# Mutating an antibody Fv against MraZ

The target is the transcriptional regulator MraZ from Slackia: MTALFGEYRHKVDAKGRLTLPSPFRKALTEETQLVVVPSTKNEFLSVYTAEGFETWVDALFEKRGGFNPSDRMHVLARTKLNASAVSSSMDSVGRINLASKQRELAGLDKDVVLIGNTDHFEIWDAKRWDEFQSSIDLDALLFS

The starting Fv, numbered sequentially along each chain, is: VH: QVQLQESGPGLVKPSQTLSLTCSFSGFSLNSILEWVGWIRQPSGKGLEWLAYIDDEEFKLYNPSLKSRLTISKDTSKNQVSLKITSVTAADTAVYFCARVILGIFDYWGQGTLVTVSS VL: DIQMTQSTSSLSASVGDRVTITCRASQRINNFLAWYQQKPGKAVKLLIYYASKLESGVPSRFSGSGSGTDYTLTISSLQQEDFATYFCQQYYILPYTFGQGTKLEIK

Backbone model:
């Protein structure tokens, strides 16, 4: 998949549909299965391909030696991740649908910001994104 | 920076309830993978797991102590509490809280000594 | 429950020595094993996870090995700050359990 980056301001319609910015639409087809999942702190929605979601889930467990089906903490974590995920796809006019429960969890209103993040993109409430961005000292975070 | 710190009463009389608080910073116990656990260490002995709590208040208790343990969280204060009822001298230990990620205790507090004595 | 046994409770060594601490599980734990360092009055520190993977920020003189039921922590050249108690811990099956600890003392 082509790398995704940039910041794009868009609107979610009353039916929960969101038009993707042109660079993101060009990276996808109508046949691309997408997976929408709330961030682990419910601050935004992440949108992966199905393969990208599987890779991301696997990577979370690999930090600790891989998924262990005998461990109730591992089983619960994977159950919560999969239960929070919703399948989606891009329609012929370049829109994706966001489930109302996921919009509520991530605090999304009409105005949103889409952020490319290399192998997926994020959907933030616009007000929350602006507050988050204004509180970040990127130089201190990266180079302190 | 992830940090955890335990606070407790220091001294508790037999048959009373021991109440402990874990205050933490650098995380908020609001992520799917995050648990906070309580572990104790009697003098000269090994570590004993007591209870875990996750972001959605799923709770796991050591079965040998389950009837006496209550774990709870206050997300707004970044705190996790543990209560142990009907304490005896066997409950004298250093009590630790720690963050647990997929079974690994990656950050610990410094521990707080609790003595159960008349 | 899985019992974790550290057969040596205390071990004397000098700065610069190579030290090996052993840990045995009562059943196979598929490398779901961690090592911790404990010093009095200080927070316990994670050293090794998944039997052999070094935690970020831990000096490279620490290493872990083993499989099945038998695991080891090795300090290749002991430093002054390494005198502490070391615990193994399995995280294969709840309840997670710890070894009794091995206290590493200055000779």
């Amino acid at each position: 998949m082509t790398a995704l980056f940039g910041e794009y301001r868009h609107k979610v319609d009353a039916k929960g549909r969101l038009t993707l910015p042109s660079p993101f639409r060009k990276a996808l087809t109508e046949e691309t299965q997408l997976v929408v999942v709330p961030s682990t702190k419910n601050e935004f929605l992440s949108v992966y391909t199905a393969e990208g979601f599987e890779t991301w889930v696997d990577a979370l467990f690999e930090k600790r030696g891989g998924f262990n089906p005998s461990d109730r903490m591992h089983v619960l974590a994977r159950t919560k991740l999969n239960a929070s995920a919703v399948s989606s796809s891009m329609d012929s006019v370049g829109r994706i649908n966001l489930a109302s429960k996921q919009r509520e969890l991530a605090g999304l209103d009409k105005d949103v910001v889409l952020i490319g993040n290399t192998d997926h993109f994020e959907i933030w409430d616009a007000k929350r994104w602006d507050e988050f961005q204004s509180s970040i000292d990127l130089d201190a975070l990266l180079f302190s | 920076q992830v940090q955890l710190q335990e606070s407790g009463p220091g001294l508790v009389k037999p048959s009373q309830t021991l109440s402990l608080t874990c205050s933490f910073s650098g995380f908020s116990l609001n992520s799917i993978l995050e648990w906070v656990g309580w572990i104790r260490q009697p003098s000269g002995k090994g570590l004993e797991w007591l209870a875990y709590i996750d972001d959605e208040e799923f709770k796991l208790y050591n079965p040998s102590l389950k009837s006496r343990l209550t774990i709870s969280k206050d997300t707004s204060k970044n705190q996790v509490s543990l209560k142990i009822t009907s304490v005896t001298a066997a409950d004298t230990a250093v009590y630790f809280c720690a963050r647990v990620i997929l079974g690994i205790f990656d950050y610990w507090g410094q521990g707080t000594l609790v003595t159960v004595s008349s | 429950d899985i019992q974790m046994t550290q057969s040596t409770s205390s071990l004397s060594a000098s700065v610069g020595d190579r030290v090996t601490i052993t840990c045995r599980a009562s059943q196979r734990i598929n490398n779901f094993l961690a090592w911790y360092q404990q010093k009095p009055g200080k927070a316990v520190k994670l050293l090794i996870y998944y039997a052999s993977k070094l935690e970020s920020g831990v000096p490279s003189r620490f290493s872990g090995s083993g499989s099945g039921t038998d695991y080891t922590l090795t300090i290749s050249s002991l430093q002054q700050e390494d005198f502490a108690t070391y615990f193994c811990q399995q995280y294969y099956i709840l309840p997670y359990t710890f070894g009794q600890g091995t206290k590493l003392e200055i000779k």

Every structure and every shift in binding described here comes from computation, not from measurement.

## L:F32W

On this prediction, L:F32W would make binding stronger. In light-chain CDR-L1, L:Phe32 rests against Asn68 of the target (whose residues carry no H: or L: prefix). Tryptophan spreads along the whole loop from Gly65 to Asn68 and reaches His74. Glycines leave their backbone exposed, which plausibly suits a broad, flat ring. This mutant becomes the incumbent, the design to beat.

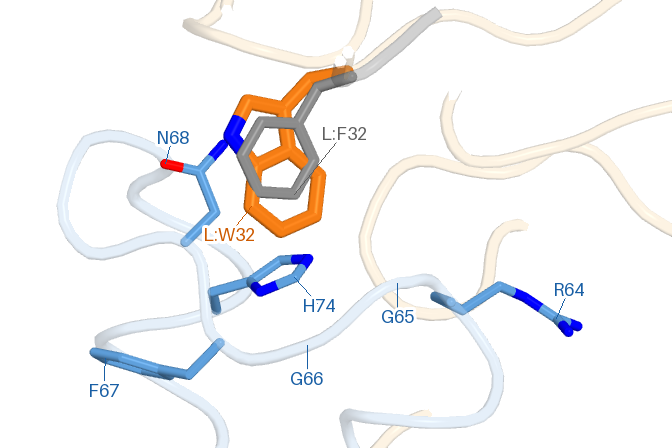
L:F32W beside target Arg64 to Asn68 and His74, with the old side chain gray, the new one orange and target residues blue. Here and below, any dashes link polar atoms that lie close in one sampled model; the text counts only contacts that most of the models share.

## H:S31D and L:W32K

H:S31D with L:W32K is likely a setback for predicted binding. In CDR-H1, H:Asp31 hydrogen-bonds to Thr40 and touches Lys41. L:Lys32 bonds to the backbone of Gly65 and Gly66 but surrenders most of the ring's coverage, and the salt bridge from H:Asp106 to Arg64 disappears. The lost packing may outweigh the new bonds, though neither mutation is isolated. The incumbent stays.

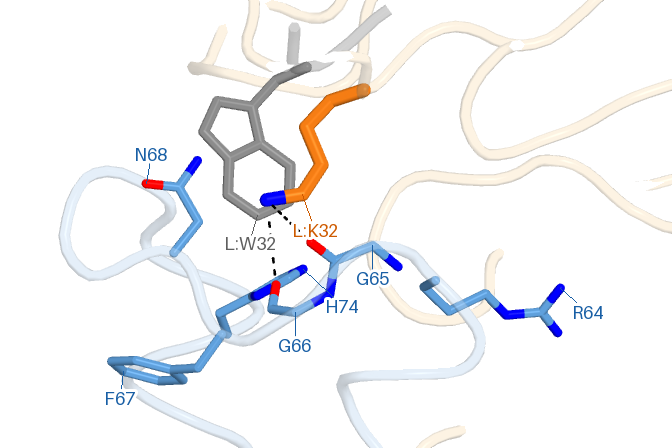
L:W32K beside target Arg64 to Asn68 and His74.

## H:I104Q, L:Y92N and L:Y96V

In the binder's CDR3 loops, H:I104Q, L:Y92N and L:Y96V leave modelled binding about as it is. H:Gln104 keeps contact with Arg64 and adds a hydrogen bond to it. L:Asn92 retains the backbone bond to Asn68 but lets go of Ser70, while L:Val96 loses Asp71 and Met73. Gains and losses may cancel, or these contacts may matter little. The incumbent is unchanged.

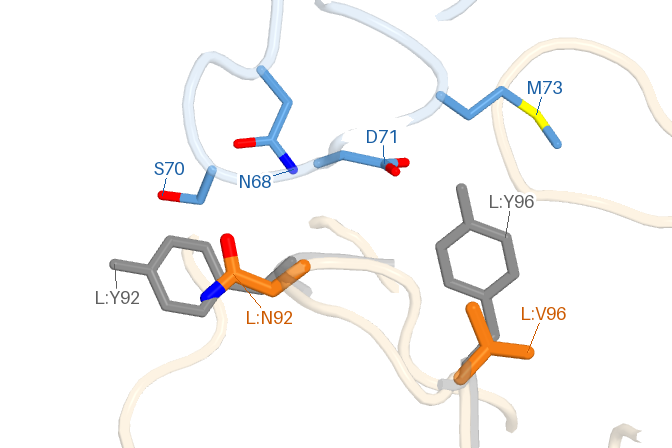
L:Y92N and L:Y96V with target Asn68, Ser70, Asp71 and Met73.

## H:G26E, H:S31Y and H:G103H

On this prediction, H:G26E, H:S31Y and H:G103H would make binding far weaker. In the incumbent, H:Gly26 has no lasting target contact, H:Ser31 bonds to the Thr40 backbone, and H:Gly103 in CDR-H3 grazes Asp71 and Met73. The mutant cannot be placed reliably on the target, so its contacts offer no explanation. Crowding by the histidine is only a guess. The incumbent stands.

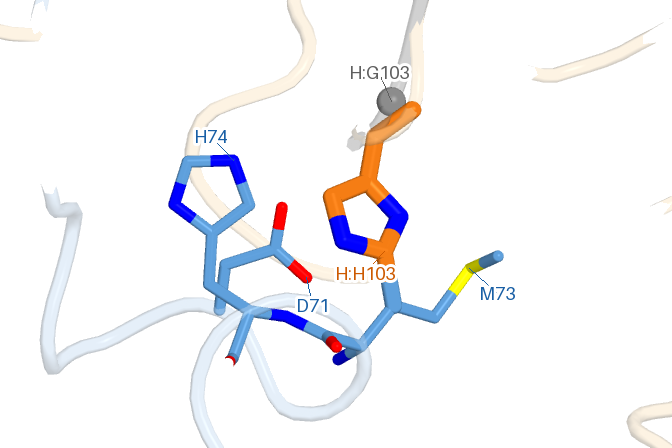
H:G103H with target Asp71, Met73 and His74.

## H:W35V, H:E56Y and L:Y50T

Combining H:W35V, H:E56Y and L:Y50T is likely a wash for computed binding. H:Val35 keeps Met73 but loses Leu76, and H:Tyr56 lies against Lys80 as the glutamate does. In CDR-L2, L:Thr50 still meets Gly65 and gains a hydrogen bond to the Arg64 backbone, while L:Tyr91 loses its own, perhaps an even trade. None is carried forward.

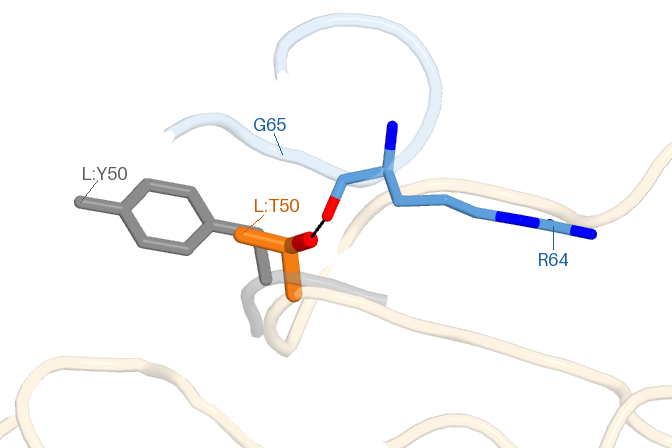
L:Y50T with target Arg64 and Gly65.

## L:Y96S

In the binder's CDR-L3, L:Y96S leaves predicted binding essentially unchanged. L:Tyr96 hydrogen-bonds to Asp71 and leans on Met73, whereas serine holds neither. Because this mutation comes alone, it suggests that these convincing-looking contacts contribute little on balance. The incumbent keeps its tyrosine.

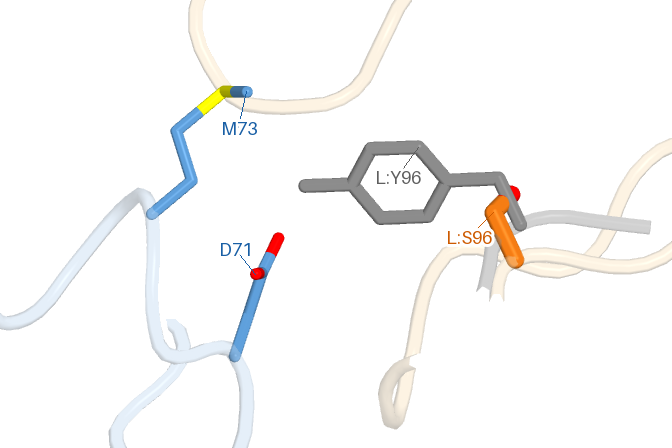
L:Y96S with target Asp71 and Met73.

## H:D54N and H:V100I

On this prediction, H:D54N with H:V100I would make binding stronger. In CDR-H2, H:Asn54 gives up the aspartate's salt bridge to Lys80 and only brushes Leu76. In CDR-H3, H:Ile100 meets Met73 as valine does. These contacts do not explain the gain. Isoleucine might fit more snugly, or asparagine might ease repulsion within an acidic loop. Both mutations enter the new incumbent.

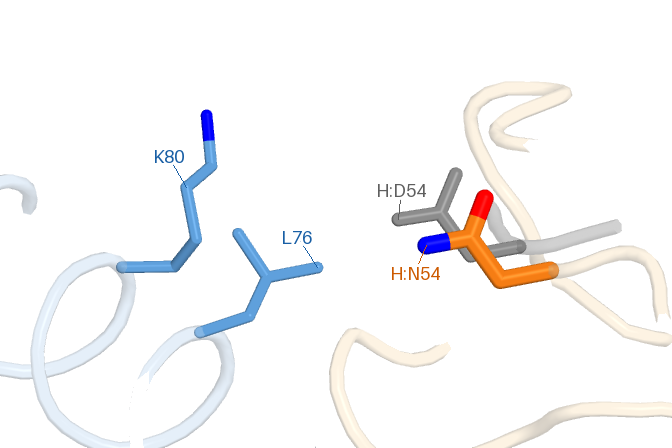
H:D54N with target Leu76 and Lys80.

## H:N30S and L:W32I

H:N30S with L:W32I is likely a large setback for modelled binding. H:Asn30 sits against Lys41, while serine only skims that loop. L:Ile32 abandons the stretch from Gly65 to Asn68, and H:Leu102 loses its backbone bond to Histidine 74 of the target. A short, branched side chain probably cannot replace the flat ring, although H:N30S may share the blame. The incumbent holds.

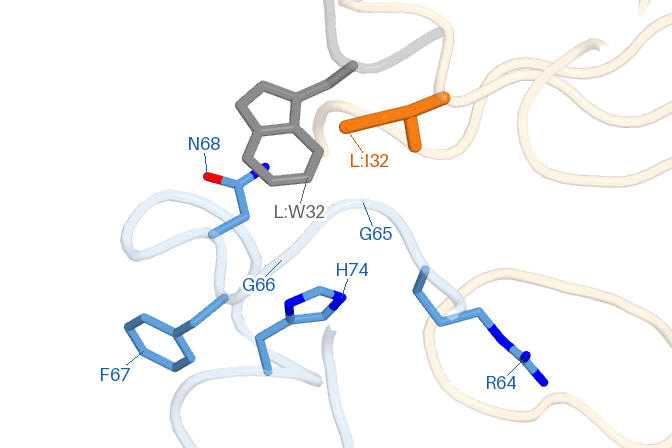
L:W32I beside target Arg64 to Asn68 and His74.

## H:W35F and L:W32R

In the binder's CDR1 loops, H:W35F and L:W32R greatly weaken predicted binding. H:Phe35 preserves the contact with Met73. L:Arg32 hydrogen-bonds to the backbone of Gly65, Gly66 and Phe67, but lies closely against only Asn68. As with lysine, polar bonds seem a poor substitute for aromatic surface, though the smaller heavy-chain ring may also cost something. Neither mutation is kept.

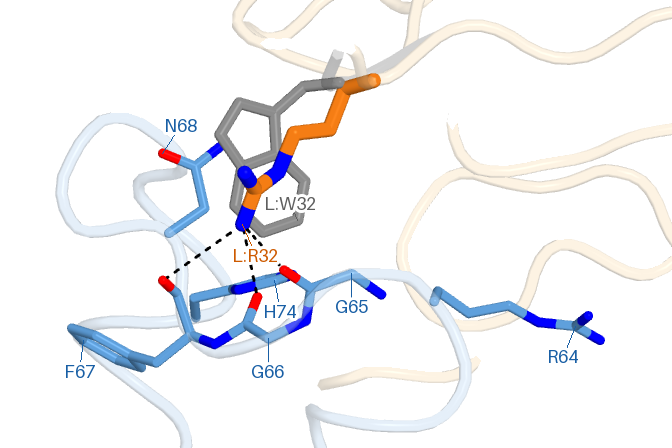
L:W32R beside target Arg64 to Asn68 and His74.

## H:W35Y

On this prediction, H:W35Y would make binding weaker. Both rings touch Met73, and L:Tyr92 even gains a hydrogen bond to Ser70, so the contacts leave the loss unexplained. Size alone is an unlikely cause, since valine is tolerated here in an earlier combination. Perhaps the hydroxyl sits poorly in nonpolar surroundings. The incumbent retains H:Trp35.

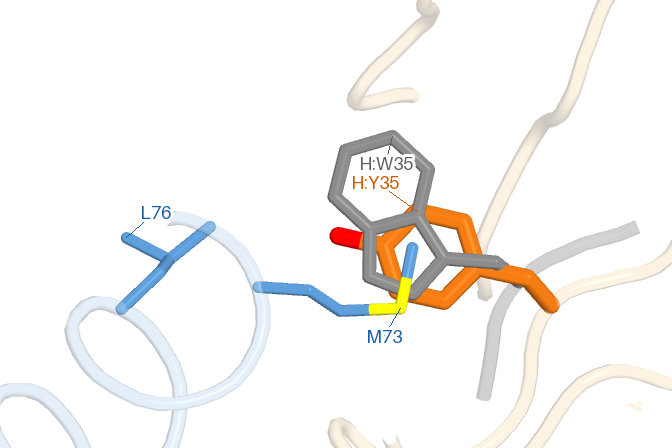
H:W35Y with target Met73 and Leu76.

## H:L102F and L:Y49Q

H:L102F with L:Y49Q is likely a major setback for computed binding. In CDR-H3, H:Leu102 nestles among Phe61, Arg64 and His74. Phenylalanine keeps those neighbours but loses the backbone bond to His74. In the framework, L:Gln49 holds Arg64 but drops Lys63 and Gly65, and L:Tyr91 loses its bonds to Arg64 and Asn68. Either mutation could be unsettling this patch. The incumbent remains.

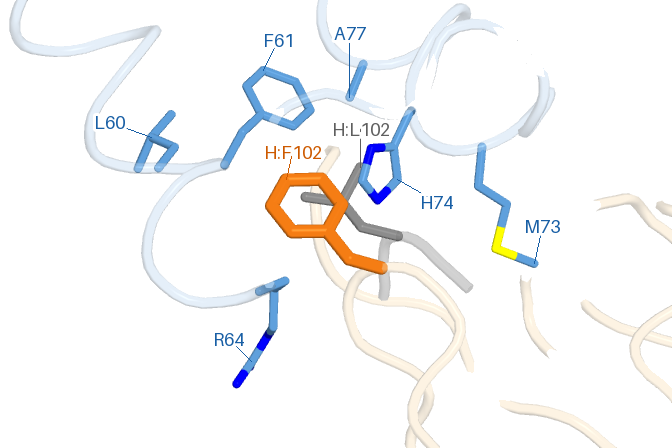
H:L102F with target Leu60, Phe61, Arg64, Met73, His74 and Ala77.

## H:Y52R and L:Y96L

In the binder's CDR-H2 and CDR-L3, H:Y52R and L:Y96L sharply weaken modelled binding. H:Tyr52 presses against Met73, which arginine scarcely reaches, and L:Leu96 loses Asp71 and Met73. Since valine and serine shed those same light-chain contacts harmlessly, suspicion falls on placing a charge beside Met73, or on removing both rings together. The incumbent stays.

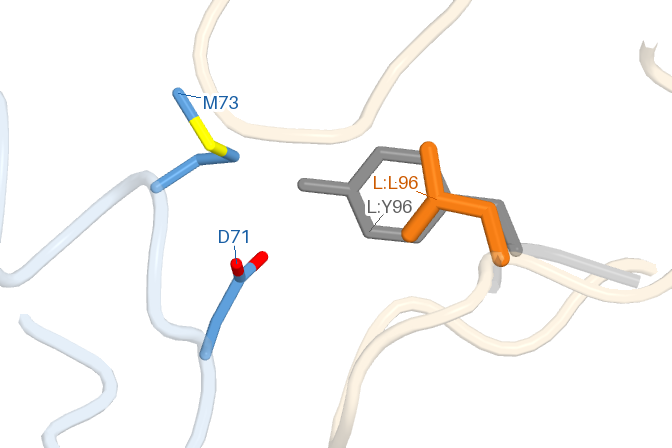
L:Y96L with target Asp71 and Met73.

## H:I32V

On this prediction, H:I32V would make binding no different. In CDR-H1, H:Ile32 lies against Lys80 and Leu81 on a target helix. Valine keeps both and also touches Ala77, suggesting that either branched, nonpolar side chain suits this surface. The incumbent keeps isoleucine.

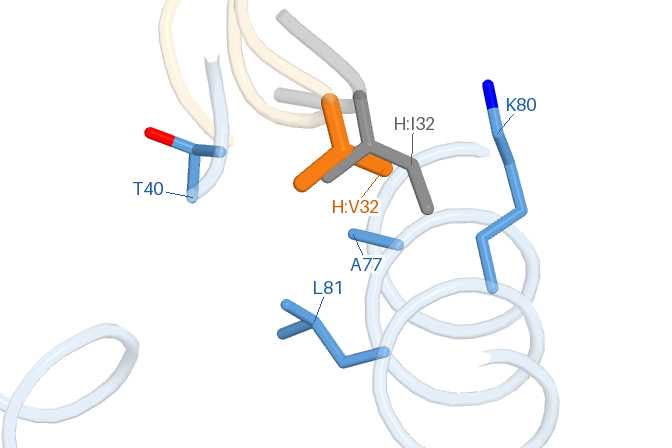
H:I32V with target Thr40, Ala77, Lys80 and Leu81.

## H:S31D, H:E56D and H:I104V

Combining H:S31D, H:E56D and H:I104V is likely an improvement in predicted binding. Where H:Ser31 now only grazes Thr40, aspartate hydrogen-bonds to it and meets the oppositely charged Lys41. Neighbouring H:Ile32 gains a backbone-to-backbone bond with Thr40. H:Asp56 preserves a salt bridge to Lys80, and H:Val104 stays against Arg64.

A closer grip on the Thr40 loop is a plausible cause, but no mutation is isolated, and H:S31D also appears in the unsuccessful pairing with L:W32K. All three pass into the new incumbent.

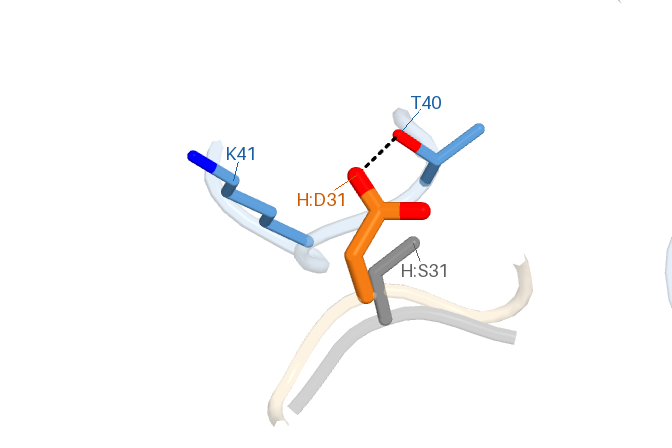
H:S31D with target Thr40 and Lys41.

## What MraZ wants from a binder

The best design overall carries L:F32W, H:S31D, H:D54N, H:E56D, H:V100I and H:I104V, and is predicted to bind far better than the starting Fv.

Its sequence is: VH: QVQLQESGPGLVKPSQTLSLTCSFSGFSLNDILEWVGWIRQPSGKGLEWLAYINDDEFKLYNPSLKSRLTISKDTSKNQVSLKITSVTAADTAVYFCARIILGVFDYWGQGTLVTVSS VL: DIQMTQSTSSLSASVGDRVTITCRASQRINNWLAWYQQKPGKAVKLLIYYASKLESGVPSRFSGSGSGTDYTLTISSLQQEDFATYFCQQYYILPYTFGQGTKLEIK

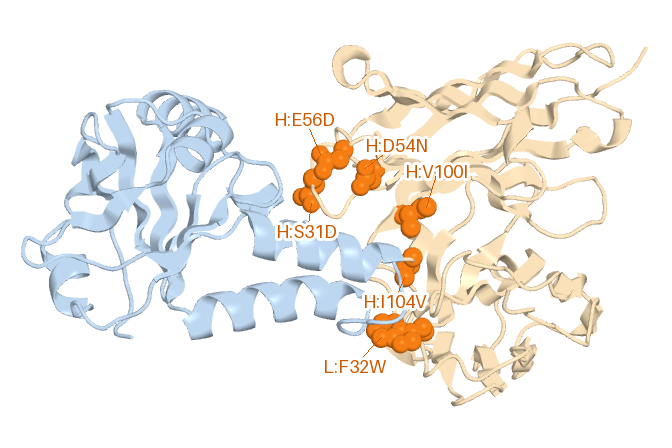
The final complex, with the target pale blue, the binder pale orange and side chains that differ from the start as orange spheres.

The predictions most clearly favor tryptophan at L:32, covering the target loop from Gly65 to Asn68. Nearby, they favor keeping H:Leu102 among Phe61, Arg64 and His74, together with L:Tyr49 against Arg64. Around Met73 they favor aromatic and nonpolar side chains: H:Trp35, H:Tyr52 and H:Ile100.

Near the target's lysines, the favored design places acids, with H:Asp31 by Thr40 and Lys41, and H:Asp55 and H:Asp56 paired with Lys80. H:54 can be neutral. Most of these heavy-chain preferences rest on combined mutations or on contacts alone, so they are less certain.

The predictions tolerate serine at L:96 and valine at H:32. They disfavor tyrosine at H:35, mutants carrying lysine, arginine or isoleucine at L:32, and the pairs H:L102F with L:Y49Q and H:Y52R with L:Y96L. Above all, they favor preserving broad aromatic contact with the glycine-containing loop over exchanging it for extra hydrogen bonds.